Researcher: The target is the bacterial SUI1 domain-containing protein, and the binder is a nanobody. Both chains are numbered straight through from their first residue.
Target sequence: MRQESYKKQVPQGTQVYSTDPDPLPPPAAPDPGPPPKQQTARIWRDSKRRKGKTVTVIGGLQHDPATFEELLKTLKKSLGAGGTFKDGEIEIQGDHREAISAFFLKLGYKVKAVGG
Starting nanobody, our first reference: QVQLVESGGGVVQTGDSLMLSCTVSGHTFIIVILGWFRQTPRKQREFVAAIRRIPISTIYGNSVKGRFTVSRDNAKNMVYLRMNSLKPEDTAVYFCAVQGDGTLDERVPENYDYWGQGTQVTVSS

Co-folded model of the target and the binder:
């Protein structure tokens, strides 16, 4: 029997699910996109879009909405800051570029600081 | 700091199913990967399964693939290991562990920062 992730089913004869009563899997989710190591989080500071108030913006990511929601929730909680997700970008109130870069690096993303 | 408590272990028969729980508390924000490991008295800890938090993904050890399923409930800070079609060879102390560095290999016990105290699973012939 060969090791395989349950997310991906390739070898013949490998079963994904048990026949025993289990919790059902969640409803079919959209493709979460490429894994973190194949994506670059682009991170910059912006003070134009919020009436001059500084935000840190994270762009360049490809994920399903549920993954973006979890990223946003986690960032807001960890930083004690407000934030939103809009038009494929996450915005976090304040200048948190270093902390957000470290966060994405720990998740396995590549990170690029975009100069101002 | 993070604290881990396993529960759900016990004595079962060959062919039975059992679900283990790992309750995670403390500074849970730092957790990227939760892994399950098991150990018998004369062997090194064996990788069983792991689940990544964001984006979600799972991997399984060769000996349990197709029989075990790892899942999580973020609202309760719990991770589960559903073990189906149990065999005597699955008898072990099962540990949950967590690590905060998603660039490291999930299968390597030395990469995990916090460990539970373990729960015994015994599968009778």
């Amino acid at each position: 029997m060969r090791q395989e992730s349950y997310k991906k089913q390739v070898p013949q004869g490998t079963q994904v699910y048990s026949t025993d009563p289990d919790p059902l899997p969640p409803p079919a989710a959209p493709d979460p996109g490429p894994p973190p190591k194949q994506q670059t989080a682009r991170i910059w500071r912006d003070s134009k879009r919020r009436k001059g108030k500084t935000v840190t913006v994270i762009g360049g990511l490809q994920h399903d909405p549920a993954t973006f929601e979890e990223l946003l929730k986690t960032l807001k909680k960890s930083l004690g800051a407000g934030g939103t997700f809009k038009d494929g970008e996450i915005e976090i109130q304040g200048d948190h570029r270093e902390a957000i870069s470290a966060f994405f690096l720990k998740l396995g993303y590549k990170v690029k600081a975009v100069g101002g | 700091q993070v604290q881990l408590v396993e529960s759900g272990g016990g004595v079962v028969q060959t062919g039975d199913s059992l679900m283990l729980s790992c309750t995670v508390s403390g500074h849970t924000f730092i957790i990227v990967i939760l892994g399950w490991f098991r150990q018998t008295p004369r062997k090194q800890r064996e990788f069983v399964a792991a689940i990544r938090r964001i984006p979600i993904s799972t991997i399984y050890g060769n000996s349990v693939k197709g029989r075990f399923t790892v899942s999580r409930d973020n609202a309760k800070n719990m991770v589960y290991l559903r073990m189906n079609s149990l065999k005597p060879e699955d008898t072990a102390v099962y540990f949950c562990a967590v690590q905060g560095d998603g660039t490291l290999d999930e299968r390597v016990p030395e990469n995990y920062d916090y460990w539970g105290q373990g729960t015994q699973v015994t599968v009778s012939s």
Every structure and every binding effect we discuss is computed, not measured.

Researcher: The first round pairs two CDR3 mutations, D101E and T103H. In the reference, D101 only grazes the target's K106, and T103 lightly touches the target's L105, K106 and G108. Is the double variant a weaker or stronger partner for the target?

Modeller: Weaker, by prediction. E101 actually gains contact, packing against K106 and forming a salt bridge with it, while H103 makes only light contact with K106, L107 and G108. The pose shifts too. So an added salt bridge doesn't guarantee a better interface, and with two mutations together we can't say which one does the harm. The reference stays.

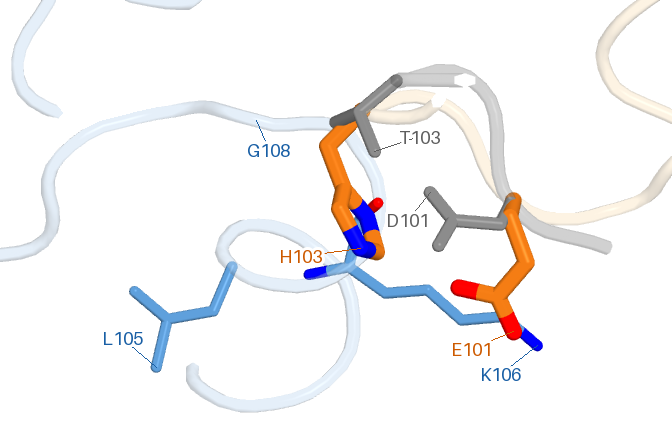
D101E and T103H in close-up, with the old side chains gray, the new ones orange, and target residues L105, K106 and G108 blue. These views use one predicted model apiece and draw its polar contacts as dashes; the description keeps to bonds found in a majority of the models.

Researcher: Next, P55V in CDR2 together with G102Y in CDR3. P55 packs against the target's P36, H63, T67 and Y109. G102 pairs backbone to backbone with K106. Does this cost us anything in predicted binding?

Modeller: Yes, a large loss is predicted. The model doesn't settle on a reliable pose, so there are no new contacts to read. Swapping glycine for bulky tyrosine could plausibly disturb the backbone pairing, but P55V changes at the same time, and the round can't separate them. The reference is unchanged.

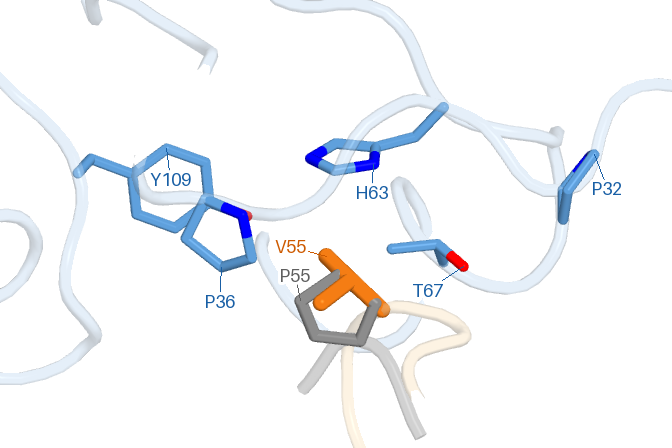
P55V in close-up, with target residues P32, P36, H63, T67 and Y109.

Researcher: Now S57A, also in CDR2. S57 has no steady contact with the target. Is predicted binding gained or reduced?

Modeller: Reduced, plainly. A57 has no steady contact either, but the pose shifts and the binder's I54 no longer packs against the target's T74. The mutation removes a small polar group, yet the contacts don't show how that reaches I54. We keep the reference.

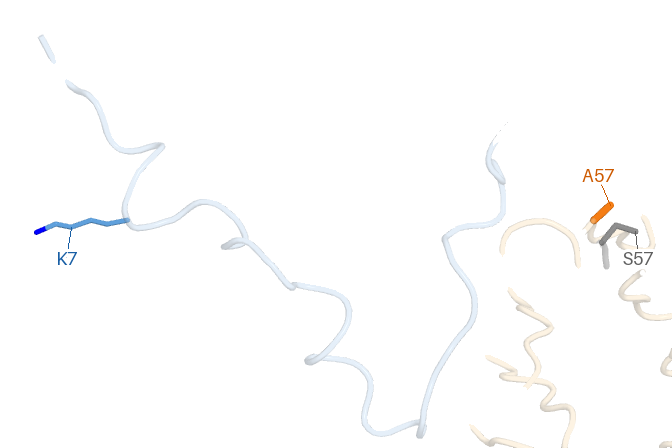
S57A in close-up, with target residue K7.

Researcher: Back to CDR3 for D101Y alone. The aspartate sits lightly against K106. Describe the predicted binding consequence.

Modeller: Decline, and a steep one. No dependable pose emerges, so Y101's contacts can't be described. One inference is that the site misses aspartate's negative charge, which suits the positive K106 and which tyrosine lacks. The reference holds.

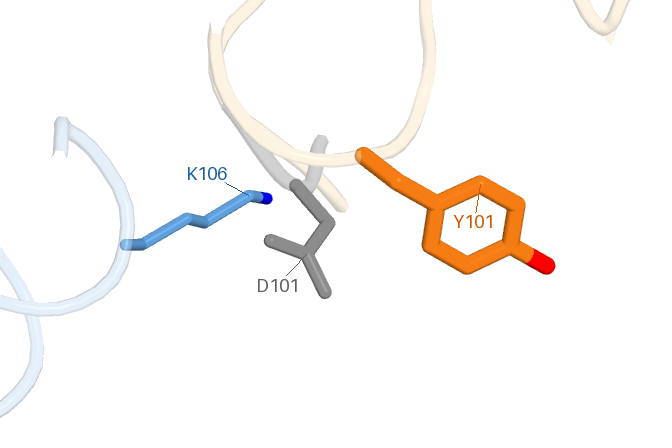
D101Y in close-up, with target residue K106.

Researcher: I54N in CDR2 puts a polar side chain where I54 packs against E70, L71, T74 and L107 of the target. Would you classify its predicted effect on affinity as enhancing, neutral or detrimental?

Modeller: Detrimental, strongly so. The pose is too uncertain to give N54 any contacts. The likely reason is that asparagine is a poor substitute for a greasy side chain beside L71 and L107. The reference is still the starting design.

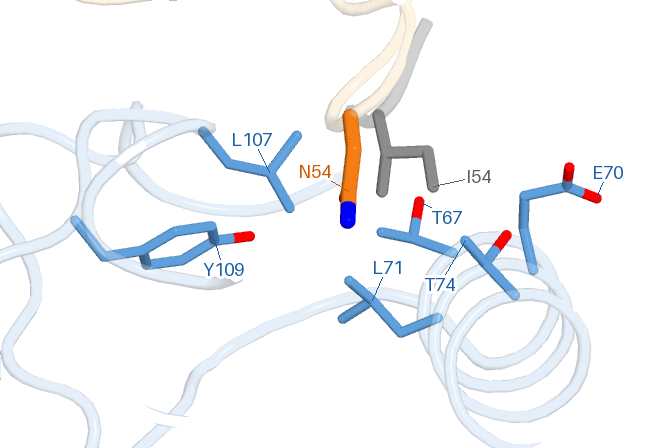
I54N in close-up, the variant laid onto the earlier pose, with target residues T67, E70, L71, T74, L107 and Y109.

Researcher: T58R, at the far end of CDR2, swaps a small polar residue for a long, positively charged one. T58 has no steady target contact. Is the variant a stronger predicted binder than the reference?

Modeller: No, about equivalent. The pose moves somewhat, but R58 finds no steady contact either. The simplest reading is that this position lies outside the working interface. With no gain, the mutation isn't carried forward.

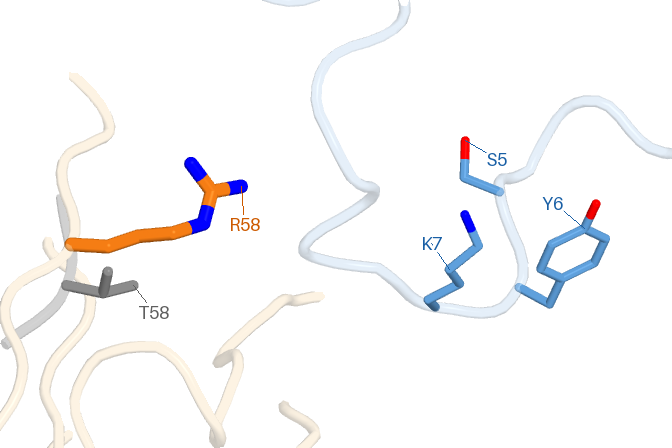
T58R in close-up, with target residues S5, Y6 and K7.

Researcher: T103E, this time without a partner. T103 brushes L105, K106 and G108. Does the model make it a weaker or stronger partner?

Modeller: Much weaker. There is no trustworthy pose, so E103's contacts are unknown. A negative charge near K106 might sound attractive, but it evidently isn't enough here, and the contacts don't explain why. The reference stays put.

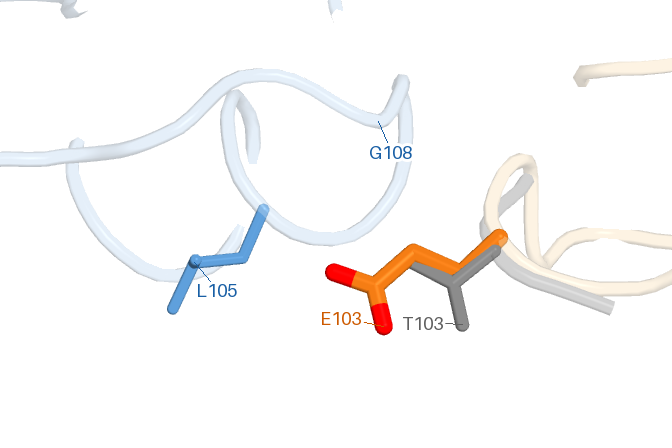
T103E in close-up, with target residues L105 and G108.

Researcher: R107Y, further along CDR3, trades a positive charge for an aromatic ring. R107 has no steady contact with the target. Does that cost predicted binding?

Modeller: No real cost; binding is predicted to hold at about the same level. Y107 makes no steady contact either, although the pose shifts. A residue that doesn't reach the target has little to lose, which probably explains the flat result. We keep the reference as it is.

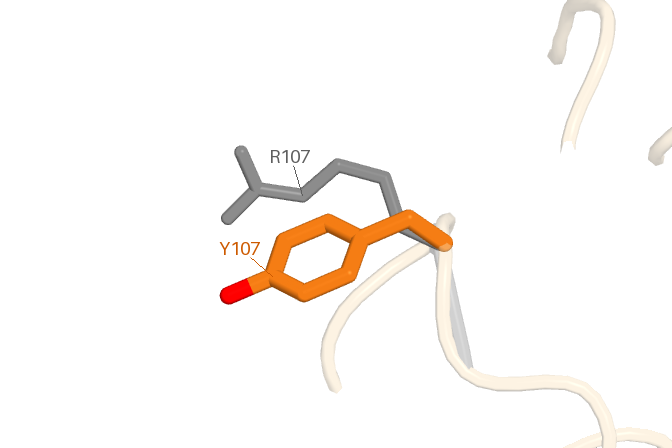
R107Y in close-up, the old binder laid onto the new pose, with no target residue near enough to be drawn.

Researcher: Another pair: V32A in CDR1 and G100K in CDR3. V32 packs against the target's L107, and G100 lightly touches K106. Is predicted binding gained or reduced?

Modeller: Reduced. A32 keeps only a faint touch on K106 and L107, K100 still merely grazes K106, and the binder adopts a different pose. Alanine offers less greasy surface to L107, and a lysine near K106 places like charges together. Either could contribute, but the round doesn't isolate them. The reference carries on.

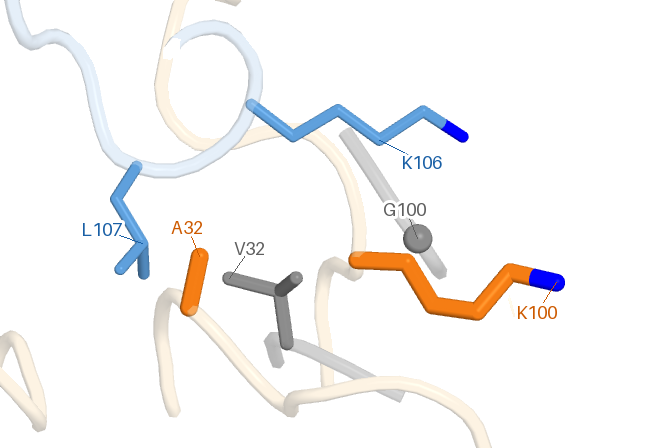
V32A and G100K in close-up, with target residues K106 and L107.

Researcher: D101Q keeps a polar side chain but drops the charge. D101 has that light contact with K106. What is the predicted consequence?

Modeller: Decline, again a large one. Q101 touches K106 about as lightly as the aspartate did, and the pose shifts. Since the contact looks similar, the missing negative charge is the likeliest culprit, in keeping with D101Y. The reference remains the starting design.

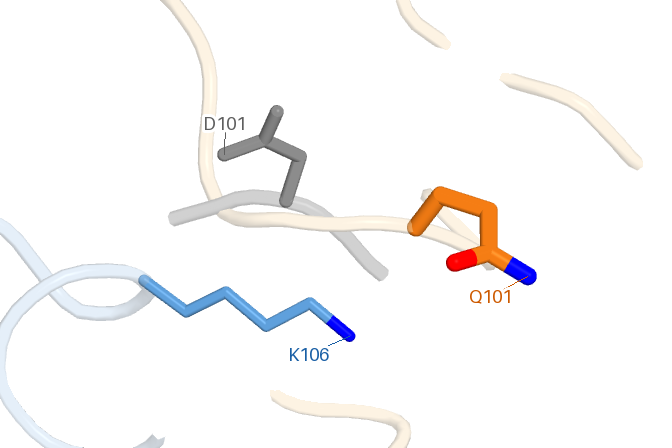
D101Q in close-up, the old binder laid onto the new pose, with target residue K106.

Researcher: P55Y returns to CDR2, now with a large aromatic residue that carries a hydroxyl. P55 packs against P36, H63, T67 and Y109. Enhancing, neutral or detrimental, as predicted?

Modeller: Enhancing. Y55 packs against P32, P34, P35, P36 and H63, and its side chain hydrogen-bonds to the backbone of G33. With the shifted pose, the binder's N74 also packs against E70. Aromatic rings tend to sit well on prolines, which probably helps on this proline-rich loop. The design with Y55 becomes the reference.

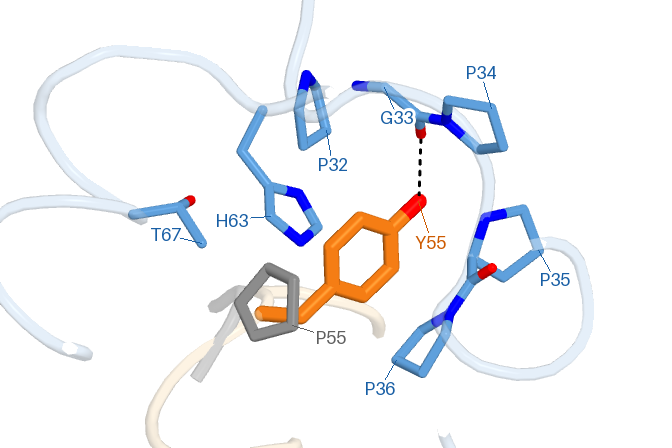
P55Y in close-up, with target residues P32, G33, P34, P35, P36, H63 and T67.

Researcher: Y55F, then, on the new reference. It keeps the ring and removes the hydroxyl. Y55 packs on the four prolines and H63 and bonds to G33's backbone. Is it a stronger predicted binder than the reference?

Modeller: No, weaker. F55 still packs against P32, P34, P35, P36 and H63, but the hydrogen bond to G33 is gone, and the pose shifts. The ring contacts survive, so the lost hydroxyl is the probable reason. Y55 stays in the reference.

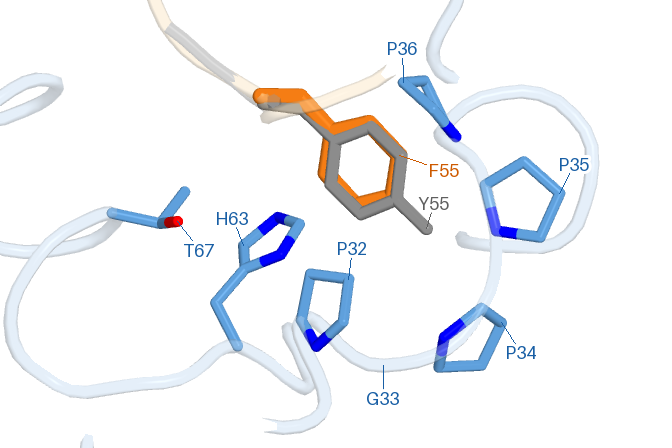
Y55F in close-up, the old binder laid onto the new pose, with target residues P32, G33, P34, P35, P36, H63 and T67.

Researcher: F29T in CDR1 replaces a large aromatic residue with a small polar one. F29 packs against the target's K77 and S78. Weaker or stronger partner, by prediction?

Modeller: Stronger. T29 packs against T74 as well as K77 and S78, with a shift in pose. Those three target residues are all polar or charged, so a small side chain with a hydroxyl plausibly suits them better than a greasy ring. The reference now carries both Y55 and T29.

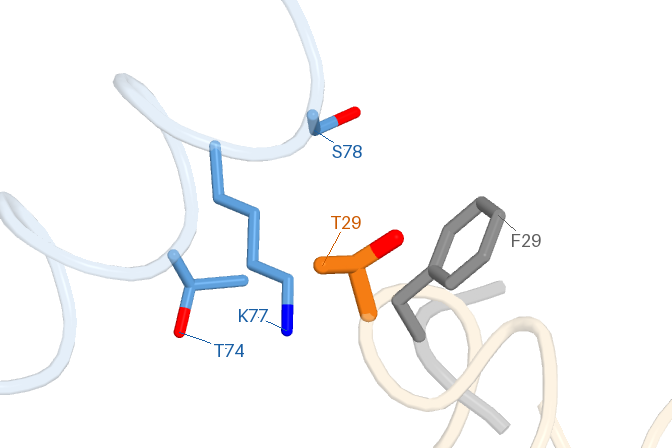
F29T in close-up, with target residues T74, K77 and S78.

Researcher: T29V tests that site further. Valine is close to threonine in size but has no hydroxyl. T29 packs on T74, K77 and S78. Does the change cost predicted binding?

Modeller: Yes, heavily. V29 has no steady contact with the target, and the pose shifts. The binder's neighbouring I30 picks up packing on F103, but that doesn't make up for it. With size nearly matched, polarity looks like what matters here. T29 stays in the reference.

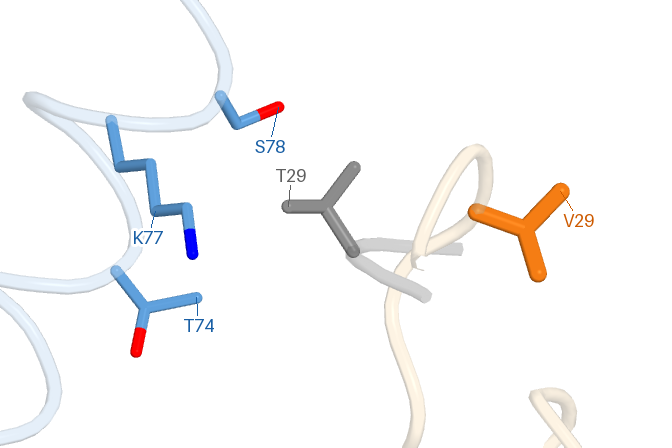
T29V in close-up, with target residues T74, K77 and S78.

Researcher: I56P in CDR2 comes with T103N in CDR3. I56 has no steady target contact, while T103 lightly touches L105, K106 and G108. Is predicted binding gained or reduced?

Modeller: Gained. P56 now packs against P32, and N103's side chain hydrogen-bonds to the backbone of L105. Asparagine is small, polar and uncharged, which may suit an exposed backbone. Both mutations bring new contacts, so the credit can't be divided. Both enter the reference.

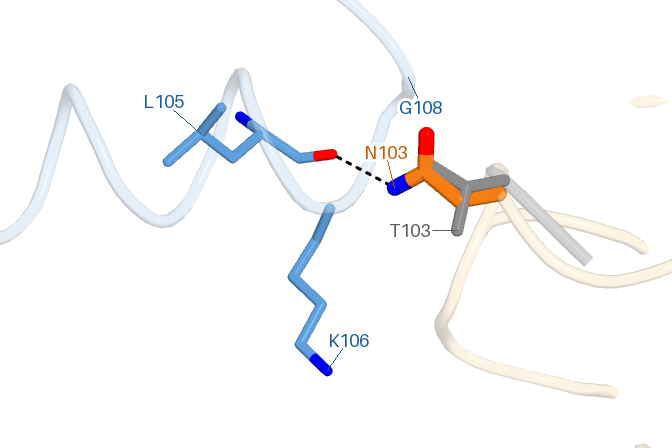
T103N in close-up, with target residues L105, K106 and G108.

Researcher: Where does that leave us?

Modeller: This last reference is the best design overall, predicted to bind far better than the start. It carries F29T, P55Y, I56P and T103N.
Final design: QVQLVESGGGVVQTGDSLMLSCTVSGHTTIIVILGWFRQTPRKQREFVAAIRRIYPSTIYGNSVKGRFTVSRDNAKNMVYLRMNSLKPEDTAVYFCAVQGDGNLDERVPENYDYWGQGTQVTVSS

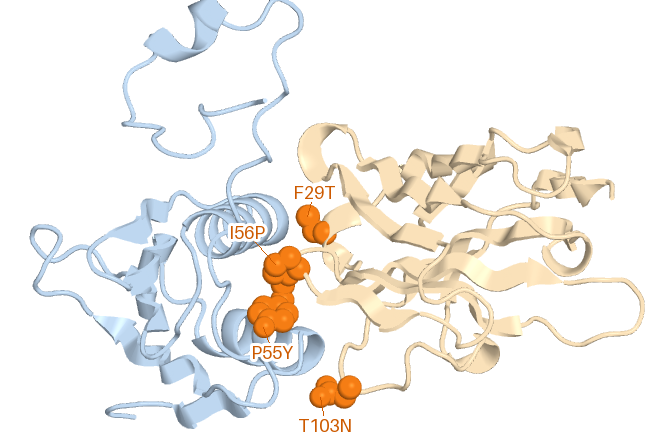
The whole final complex, with the target pale blue, the binder pale orange, and the side chains that differ from the start shown as orange spheres.

Researcher: So what does this target want from a binder?

Modeller: The predictions favor three kinds of match. On the proline-rich loop, they favor tyrosine at 55, whose ring covers the prolines and whose hydroxyl reaches G33; phenylalanine does only the first job. P56 adds packing on P32, though its value was only seen alongside N103.

On the helices, they favor a small polar residue at 29, facing T74, K77 and S78, and a greasy one at 54, among E70, L71, T74 and L107. V32 also packs on L107, but its one replacement came with G100K, so its importance is less certain. In the final model, R53 and N74 both bond to E70, an acidic residue worth meeting with positive or polar groups.

Around K106, they favor keeping aspartate at 101, which forms a salt bridge there in the final model. Losing the charge is costly, while glutamate's effect is blurred by T103H. G102 pairs with K106 through its backbone and seems best left alone, though its only test was also a paired one. At 103, asparagine looks promising and glutamate poor.

What to avoid, then, is a greasy residue at 29, a polar one at 54, or an uncharged one at 101. S57 also deserves caution despite making no steady contact, whereas 58 and 107 appear tolerant of the changes tried.